The surface covered by this binder is a strand near the C-terminus of the target, together with a neighboring helix and a few nearby side chains. The target is a barstar (barnase inhibitor) domain-containing protein from Bacillota, and the binder is an 89-residue minibinder. All structures and outcomes here are computed, and none has been tested by experiment.

Target sequence: MEKIRIDLVRLKTEEDALKRFGRLKGMPADYNSELEELHGILQAWDKPLKIEIVIGGNIGPFTKLMEMLENVRTTNNNLLFVVIMYMA

Starting binder: KKLKKKIEIDPPFDPEDDKDLDEIVNVKIKDENGKVIEKKKLTKKKVKKLLEKAIEEAEKMPNPMVYLIIKEIDGKKYATLEIYDVNDN

In silico complex, binder last:
């Protein structure tokens, strides 16, 4: 199973998080790191994929990304969503 | 969504830290109703394997969501793994 890890504690912007998905095998060469584009790509993902998301105290910049990932999980059984939460 | 399994690990334990792997920690396994069904004393190494196995088992569920929650009290971290099935039917 391919795994991608998105550490939102270290990343500062949604754009940086979206760019990290470009590392996946099978990403289109013309991937523009846009939220709706990634949504469509993940909806059509045809291989097992584990998406690990590390979150901490400030998730405000990433709310739309997190909502999209949770939604796509319910529509694509190839995706395993693992949330690692650091709480104070 | 519906809780299916919960694994609580007493401090000190950080699932992202590879230090002190032979140290013994207390583990509680809870069912979907929050009832403790198993208590174990395991090395941190074995706890990491237990968590990996639980996540692998979740892969077989229809609609799994996995949360690995890391909290800190008095400078010591503890962890909880929660596995949900988000099937509303």
């Amino acid at each position: 199973m391919e795994k991608i890890r998105i550490d939102l504690v270290r990343l500062k912007t949604e754009e940086d998080a979206l760019k990290r998905f470009g590392r996946l095998k099978g990403m289109p060469a013309d991937y523009n790191s846009e939220l709706e584009e990634l949504h469509g790509i993940l909806q059509a993902w045809d291989k097992p994929l584990k998406i690990e998301i590390v979150i901490g105290g400030n998730i405000g910049p990433f709310t739309k990304l997190m909502e999209m990932l949770e939604n796509v999980r319910t529509t694509n059984n190839n995706l395993l969503f693992v949330v690692i939460m650091y709480m104070a | 969504k519906k809780l299916k399994k919960k694994i609580e690990i007493d401090p000190p334990f950080d699932p992202e830290d590879d230090k002190d792997l032979d140290e013994i920690v207390n583990v509680k396994i809870k069912d979907e109703n929050g009832k403790v069904i198993e208590k174990k004393k395991l090395t941190k190494k074995k706890v990491k394997k237990l968590l990996e196995k639980a996540i692998e088992e979740a892969e077989k569920m229809p609609n799994p969501m996995v949360y690995l929650i890391i909290k800190e009290i008095d400078g010591k971290k503890y962890a909880t793994l929660e596995i949900y099935d988000v099937n509303d039917n």

At the start, the binder's fourth strand pairs with the target strand. Binder V66, L68 and I70 make backbone hydrogen bonds along target F81, V83, M85 and M87, while their side chains rest on target V82, I84 and Y86, respectively. Binder E16 forms a salt bridge with target R5, and the binder's first helix lies against target M1, L80 and V82. Each round makes replacements in the incumbent, the best binder so far, and is judged against it.

Round 1 tries I70D, and predicted affinity is far lower. Isoleucine lies against target Y86 within the paired strand, whereas the aspartate variant has no reliable pose. A short, charged side chain is probably a poor partner for the aromatic ring, and aspartate also tends to disfavor strands.

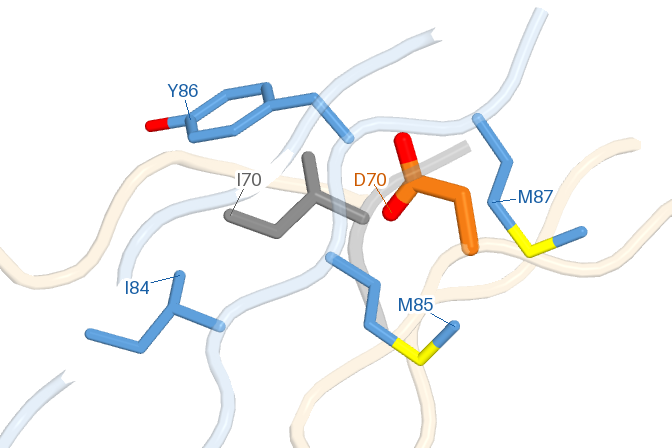
Binder I70D, laid onto the earlier design's pose, beside target I84, M85, Y86 and M87, with the old side chain gray, the new one orange and the target blue. Dashes in these pictures mark polar contacts in a single prediction; only those that persist from model to model count as bonds in the text.

In round 2, E16W/P62Y gives a much poorer predicted binder. Binder loop residue E16 pairs with target R5 and touches Y86, while P62 only grazes target R73 and N77. With the aromatic residues in place, the complex cannot be modelled with confidence. Losing the salt bridge is a plausible cause, but either replacement could be responsible.

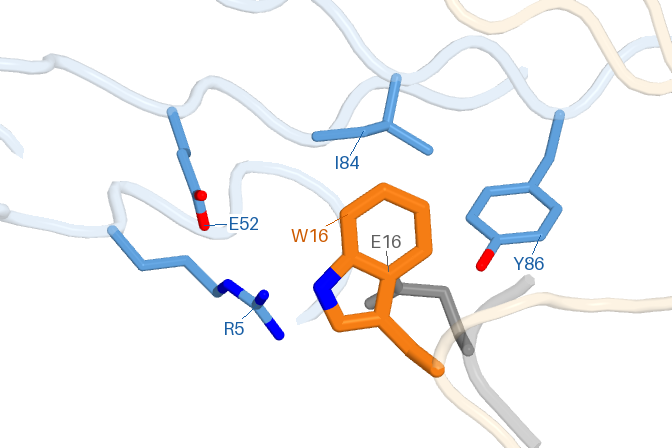
Binder E16W with target R5, E52, I84 and Y86.

With V66K in round 3, predicted affinity decreases sharply. Valine suits a strand and sits against target V82, between the backbone bonds to F81 and V83. Lysine yields no dependable pose, perhaps because it brings a charge into a snug nonpolar contact.

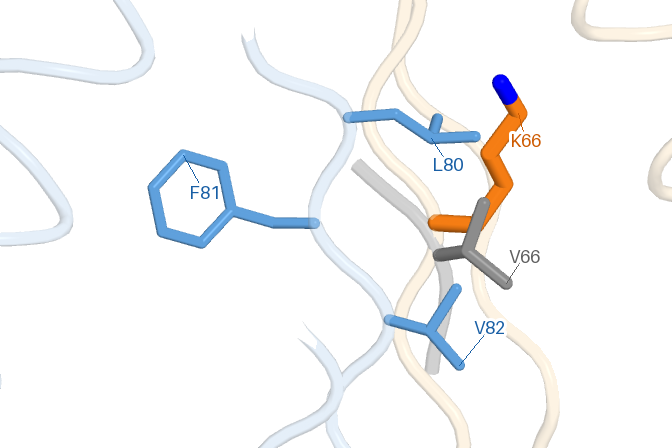
Binder V66K near target L80, F81 and V82.

Round 4 combines N63G/I69V, which is computed to be unfavorable. Binder loop position 63 stays at the fringe of the target helix, and valine at strand position 69 still meets target M87. Contacts even appear elsewhere, including a backbone bond from binder E72 to target M87, so the contact pattern does not explain the decline.

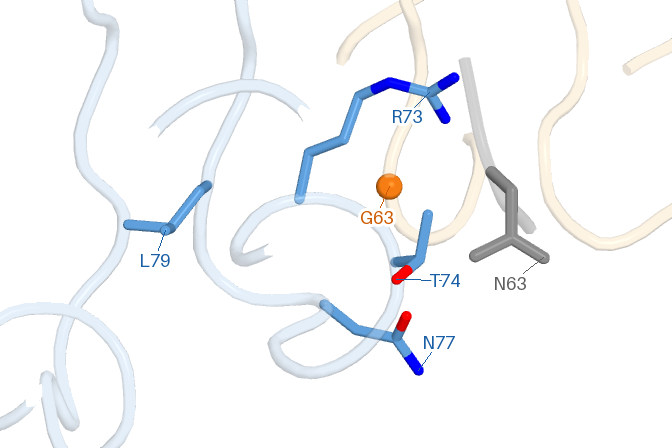
Binder N63G with target R73, T74, N77 and L79.

Round 5 makes L68F, and predicted affinity is much lower. Leucine rests on target I84 in the middle of the paired strand, but phenylalanine leaves the binder without a trustworthy pose. Both are hydrophobic, so the rigid ring may simply be the wrong shape.

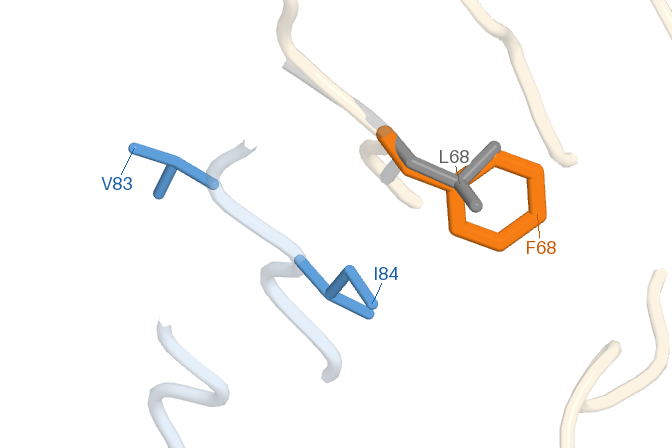
Binder L68F beside target V83 and I84.

D14R, in round 6, is computed to be strongly unfavorable. The aspartate in this binder loop hardly reaches target Y86. Arginine settles against it, and binder M65 gains contact with target R73. These gains do not account for the result, although the new positive charge might be unwelcome in the vicinity of target R5.

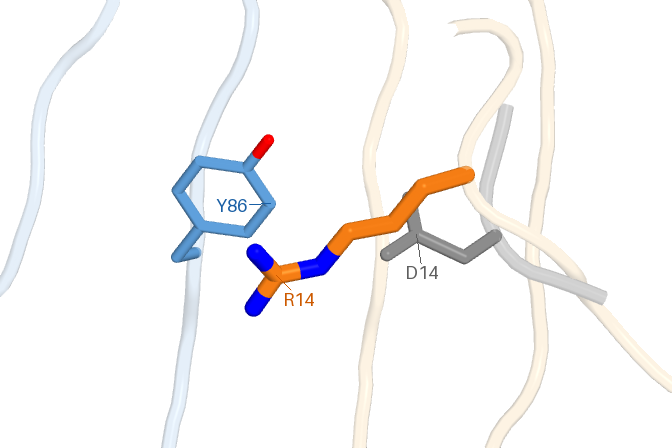
Binder D14R and target Y86.

Round 7 tests I69R, a poorer predicted binder. The longer arginine keeps isoleucine's contact with target M87 and reaches M85 too, while binder N63 gains a hydrogen bond to the backbone of target R73. The methionines may prefer a wholly nonpolar neighbor, whatever its reach.

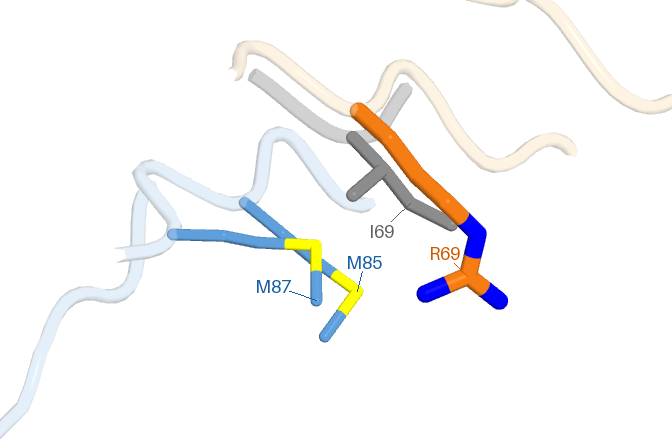
Binder I69R alongside target M85 and M87.

Round 8 introduces E72T, and predicted affinity increases greatly. Glutamate only brushes target M87, whereas threonine makes a backbone hydrogen bond with it, extending the strand pairing. Threonine branches at its beta carbon and favors strands, so it probably steadies this end of the binder's strand. Elsewhere, binder K1 gains a salt bridge with target E70, M61 a backbone bond to target R73, and N63 a contact with target T74. The E72T design becomes the incumbent.

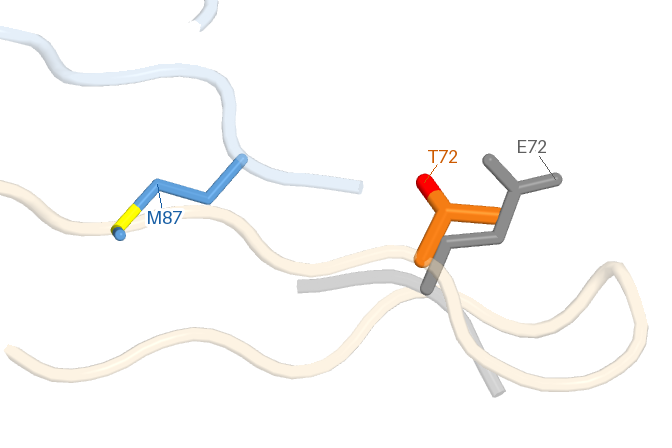
Binder E72T next to target M87.

For I55E/N87H in round 9, predicted affinity is far lower. Binder helix residue I55, by now only lightly touching target L80 and V82, becomes a glutamate that pairs with target K50. Binder loop position 87 loses its faint contact with target T74. The binder also gives up the K1 salt bridge and the contacts of M61 and P64 with target R73, though M65 now touches that arginine. The new ion pair apparently cannot offset these losses, which cannot be assigned to either replacement alone.

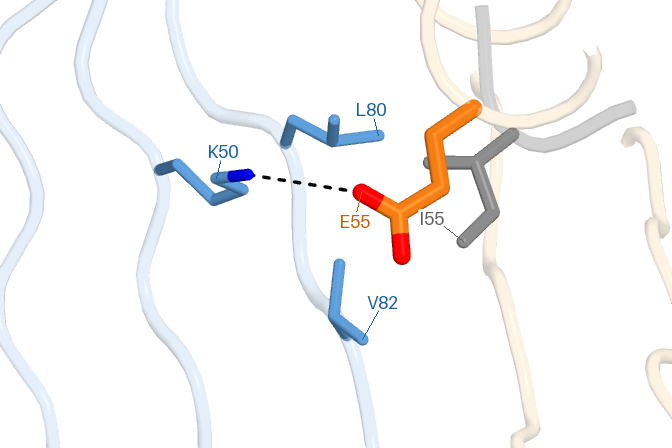
Binder I55E with target K50, L80 and V82.

In round 10, E16F/L68Y makes a much poorer predicted binder. Phenylalanine at 16 trades the salt bridge to target R5 and a hydrogen bond to Y86 for contact with target E52 and I84. Tyrosine at 68 keeps leucine's contacts, but binder T72 loses its backbone bond to target M87. The result echoes the earlier aromatic replacements at both positions without separating their effects.

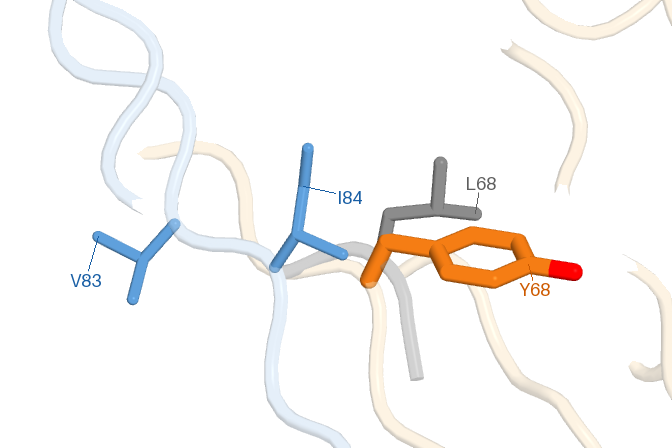
Binder L68Y beside target V83 and I84.

Round 11 makes I69T, and predicted affinity decreases. Threonine still touches target M87, and binder Y67 gains contact with target M85. Since threonine is branched like isoleucine but smaller and more polar, a loss of nonpolar surface is the likely cost. That reading also fits the valine and arginine variants.

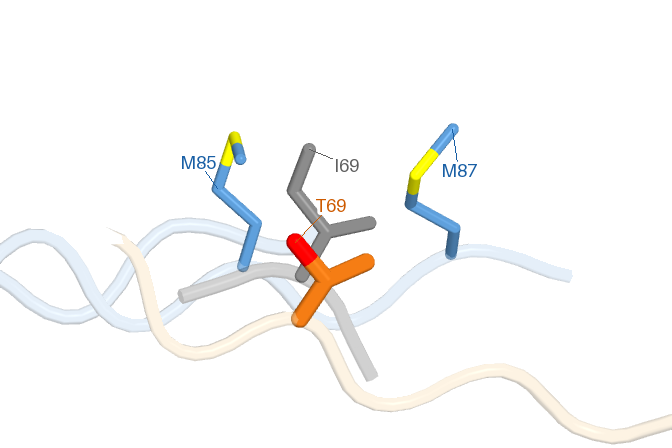
Binder I69T near target M85 and M87.

I70S, in round 12, is computed to be very unfavorable. Serine preserves the backbone bonds to target M85 and M87 and still touches Y86. Farther away, binder M61 loses its bond to target R73, and N63 exchanges contact with target T74 for a bond to the R73 backbone. Together with I70D, this suggests that position 70 needs nonpolar bulk as well as backbone pairing.

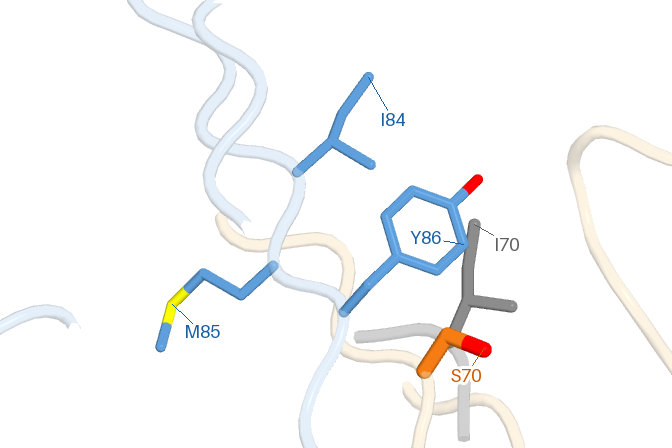
Binder I70S with target I84, M85 and Y86.

Round 13 pairs P64A/L68K, and predicted affinity is higher. At the start of the binder strand, proline leans on target R73 and L80, while alanine makes a backbone hydrogen bond to R73. Lysine retains leucine's strand pairing and its contact with target I84, presumably through a flexible hydrocarbon stem that fits more easily than a ring. Binder A58 also gains a backbone bond to target R73, V86 contacts the same arginine, and E59 forms a salt bridge with target K50. Neither replacement is tested alone, and both pass into the new incumbent.

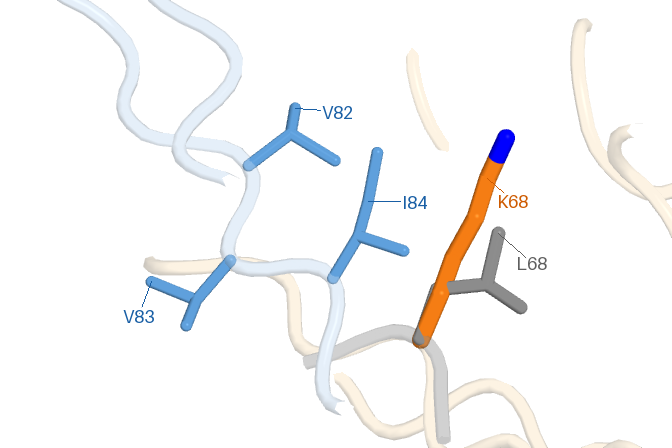
Binder L68K beside target V82, V83 and I84.

With N63D in round 14, predicted affinity is lower. Both asparagine and aspartate touch target T74 from the binder loop, so the contacts offer no explanation. The side chains are nearly alike in shape, which points tentatively to the added charge or the lost amide donor.

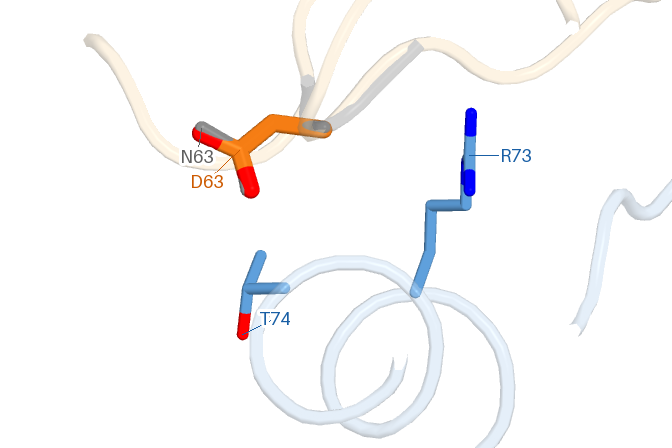
Binder N63D with target R73 and T74.

Round 15 tries E59A/K71F, a poorer predicted binder. In the binder helix, alanine gains a backbone bond to target R73 but surrenders glutamate's salt bridge with K50 and its contacts with M1 and L80. Phenylalanine at strand position 71 meets target M87 more fully than lysine does. The losses at 59 may outweigh that gain, though the effects are not isolated.

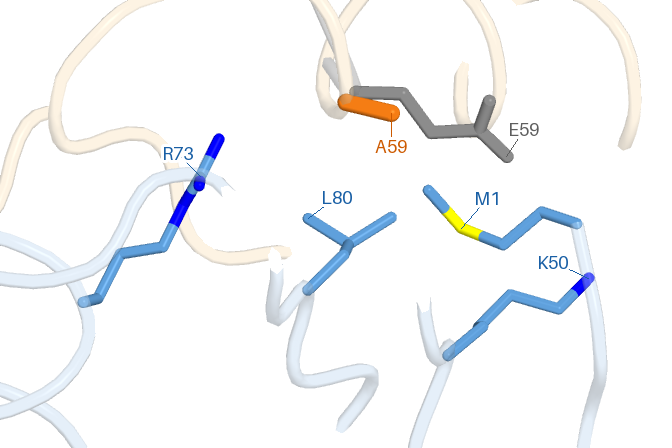
Binder E59A with target M1, K50, R73 and L80.

In round 16, A64D causes a steep decrease in predicted affinity. Alanine bonds to target R73 through its backbone, and the aspartate variant has no credible pose. An acid near an arginine looks attractive, but this spot may be too enclosed for a charge, given that nonpolar proline and alanine both fit.

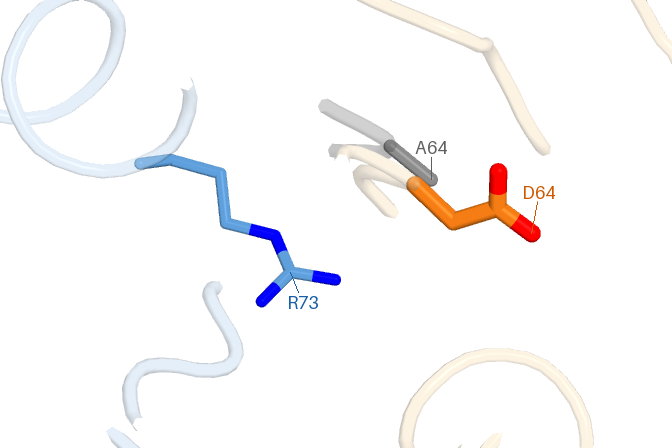
Binder A64D and target R73.

The best design overall is the round 13 incumbent, which carries P64A/L68K/E72T. It is a far better predicted binder than the start, and its interface is modelled with confidence.

Final binder: KKLKKKIEIDPPFDPEDDKDLDEIVNVKIKDENGKVIEKKKLTKKKVKKLLEKAIEEAEKMPNAMVYKIIKTIDGKKYATLEIYDVNDN

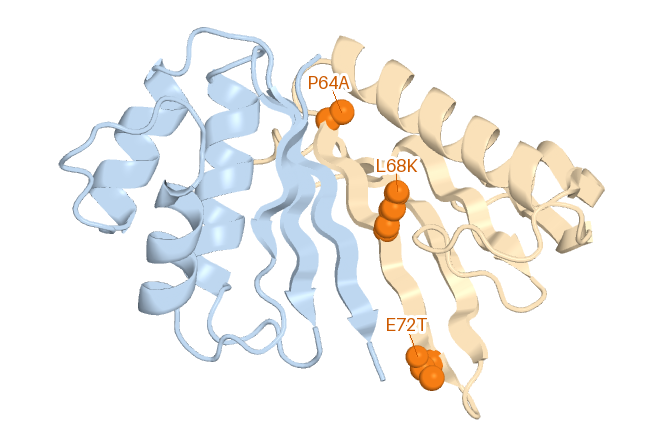
The whole final complex, with the target pale blue, the binder pale orange and the side chains that differ from the start as orange spheres.

For this target, the predictions favor a binder strand paired from target F81 through M87, held by the backbones of binder positions 66, 68, 70 and 72. They favor valine at 66 against target V82, isoleucine at 69 against M87, isoleucine at 70 against Y86, and strand-forming threonine at 72. Position 68 accommodates a flexible chain, leucine or lysine, over target I84.

Around that strand, the favored design offers target R73 backbone hydrogen bonds from binder 58, 61 and 64, with a small nonpolar residue at 64 and asparagine at 63. Binder K1, E16 and E59 supply opposite charges for target E70, R5 and K50. The predictions argue against charge at binder 66, acids at 63 and 64, polar residues at 69 and 70, arginine at 14, and aromatic rings at 68 and possibly 16.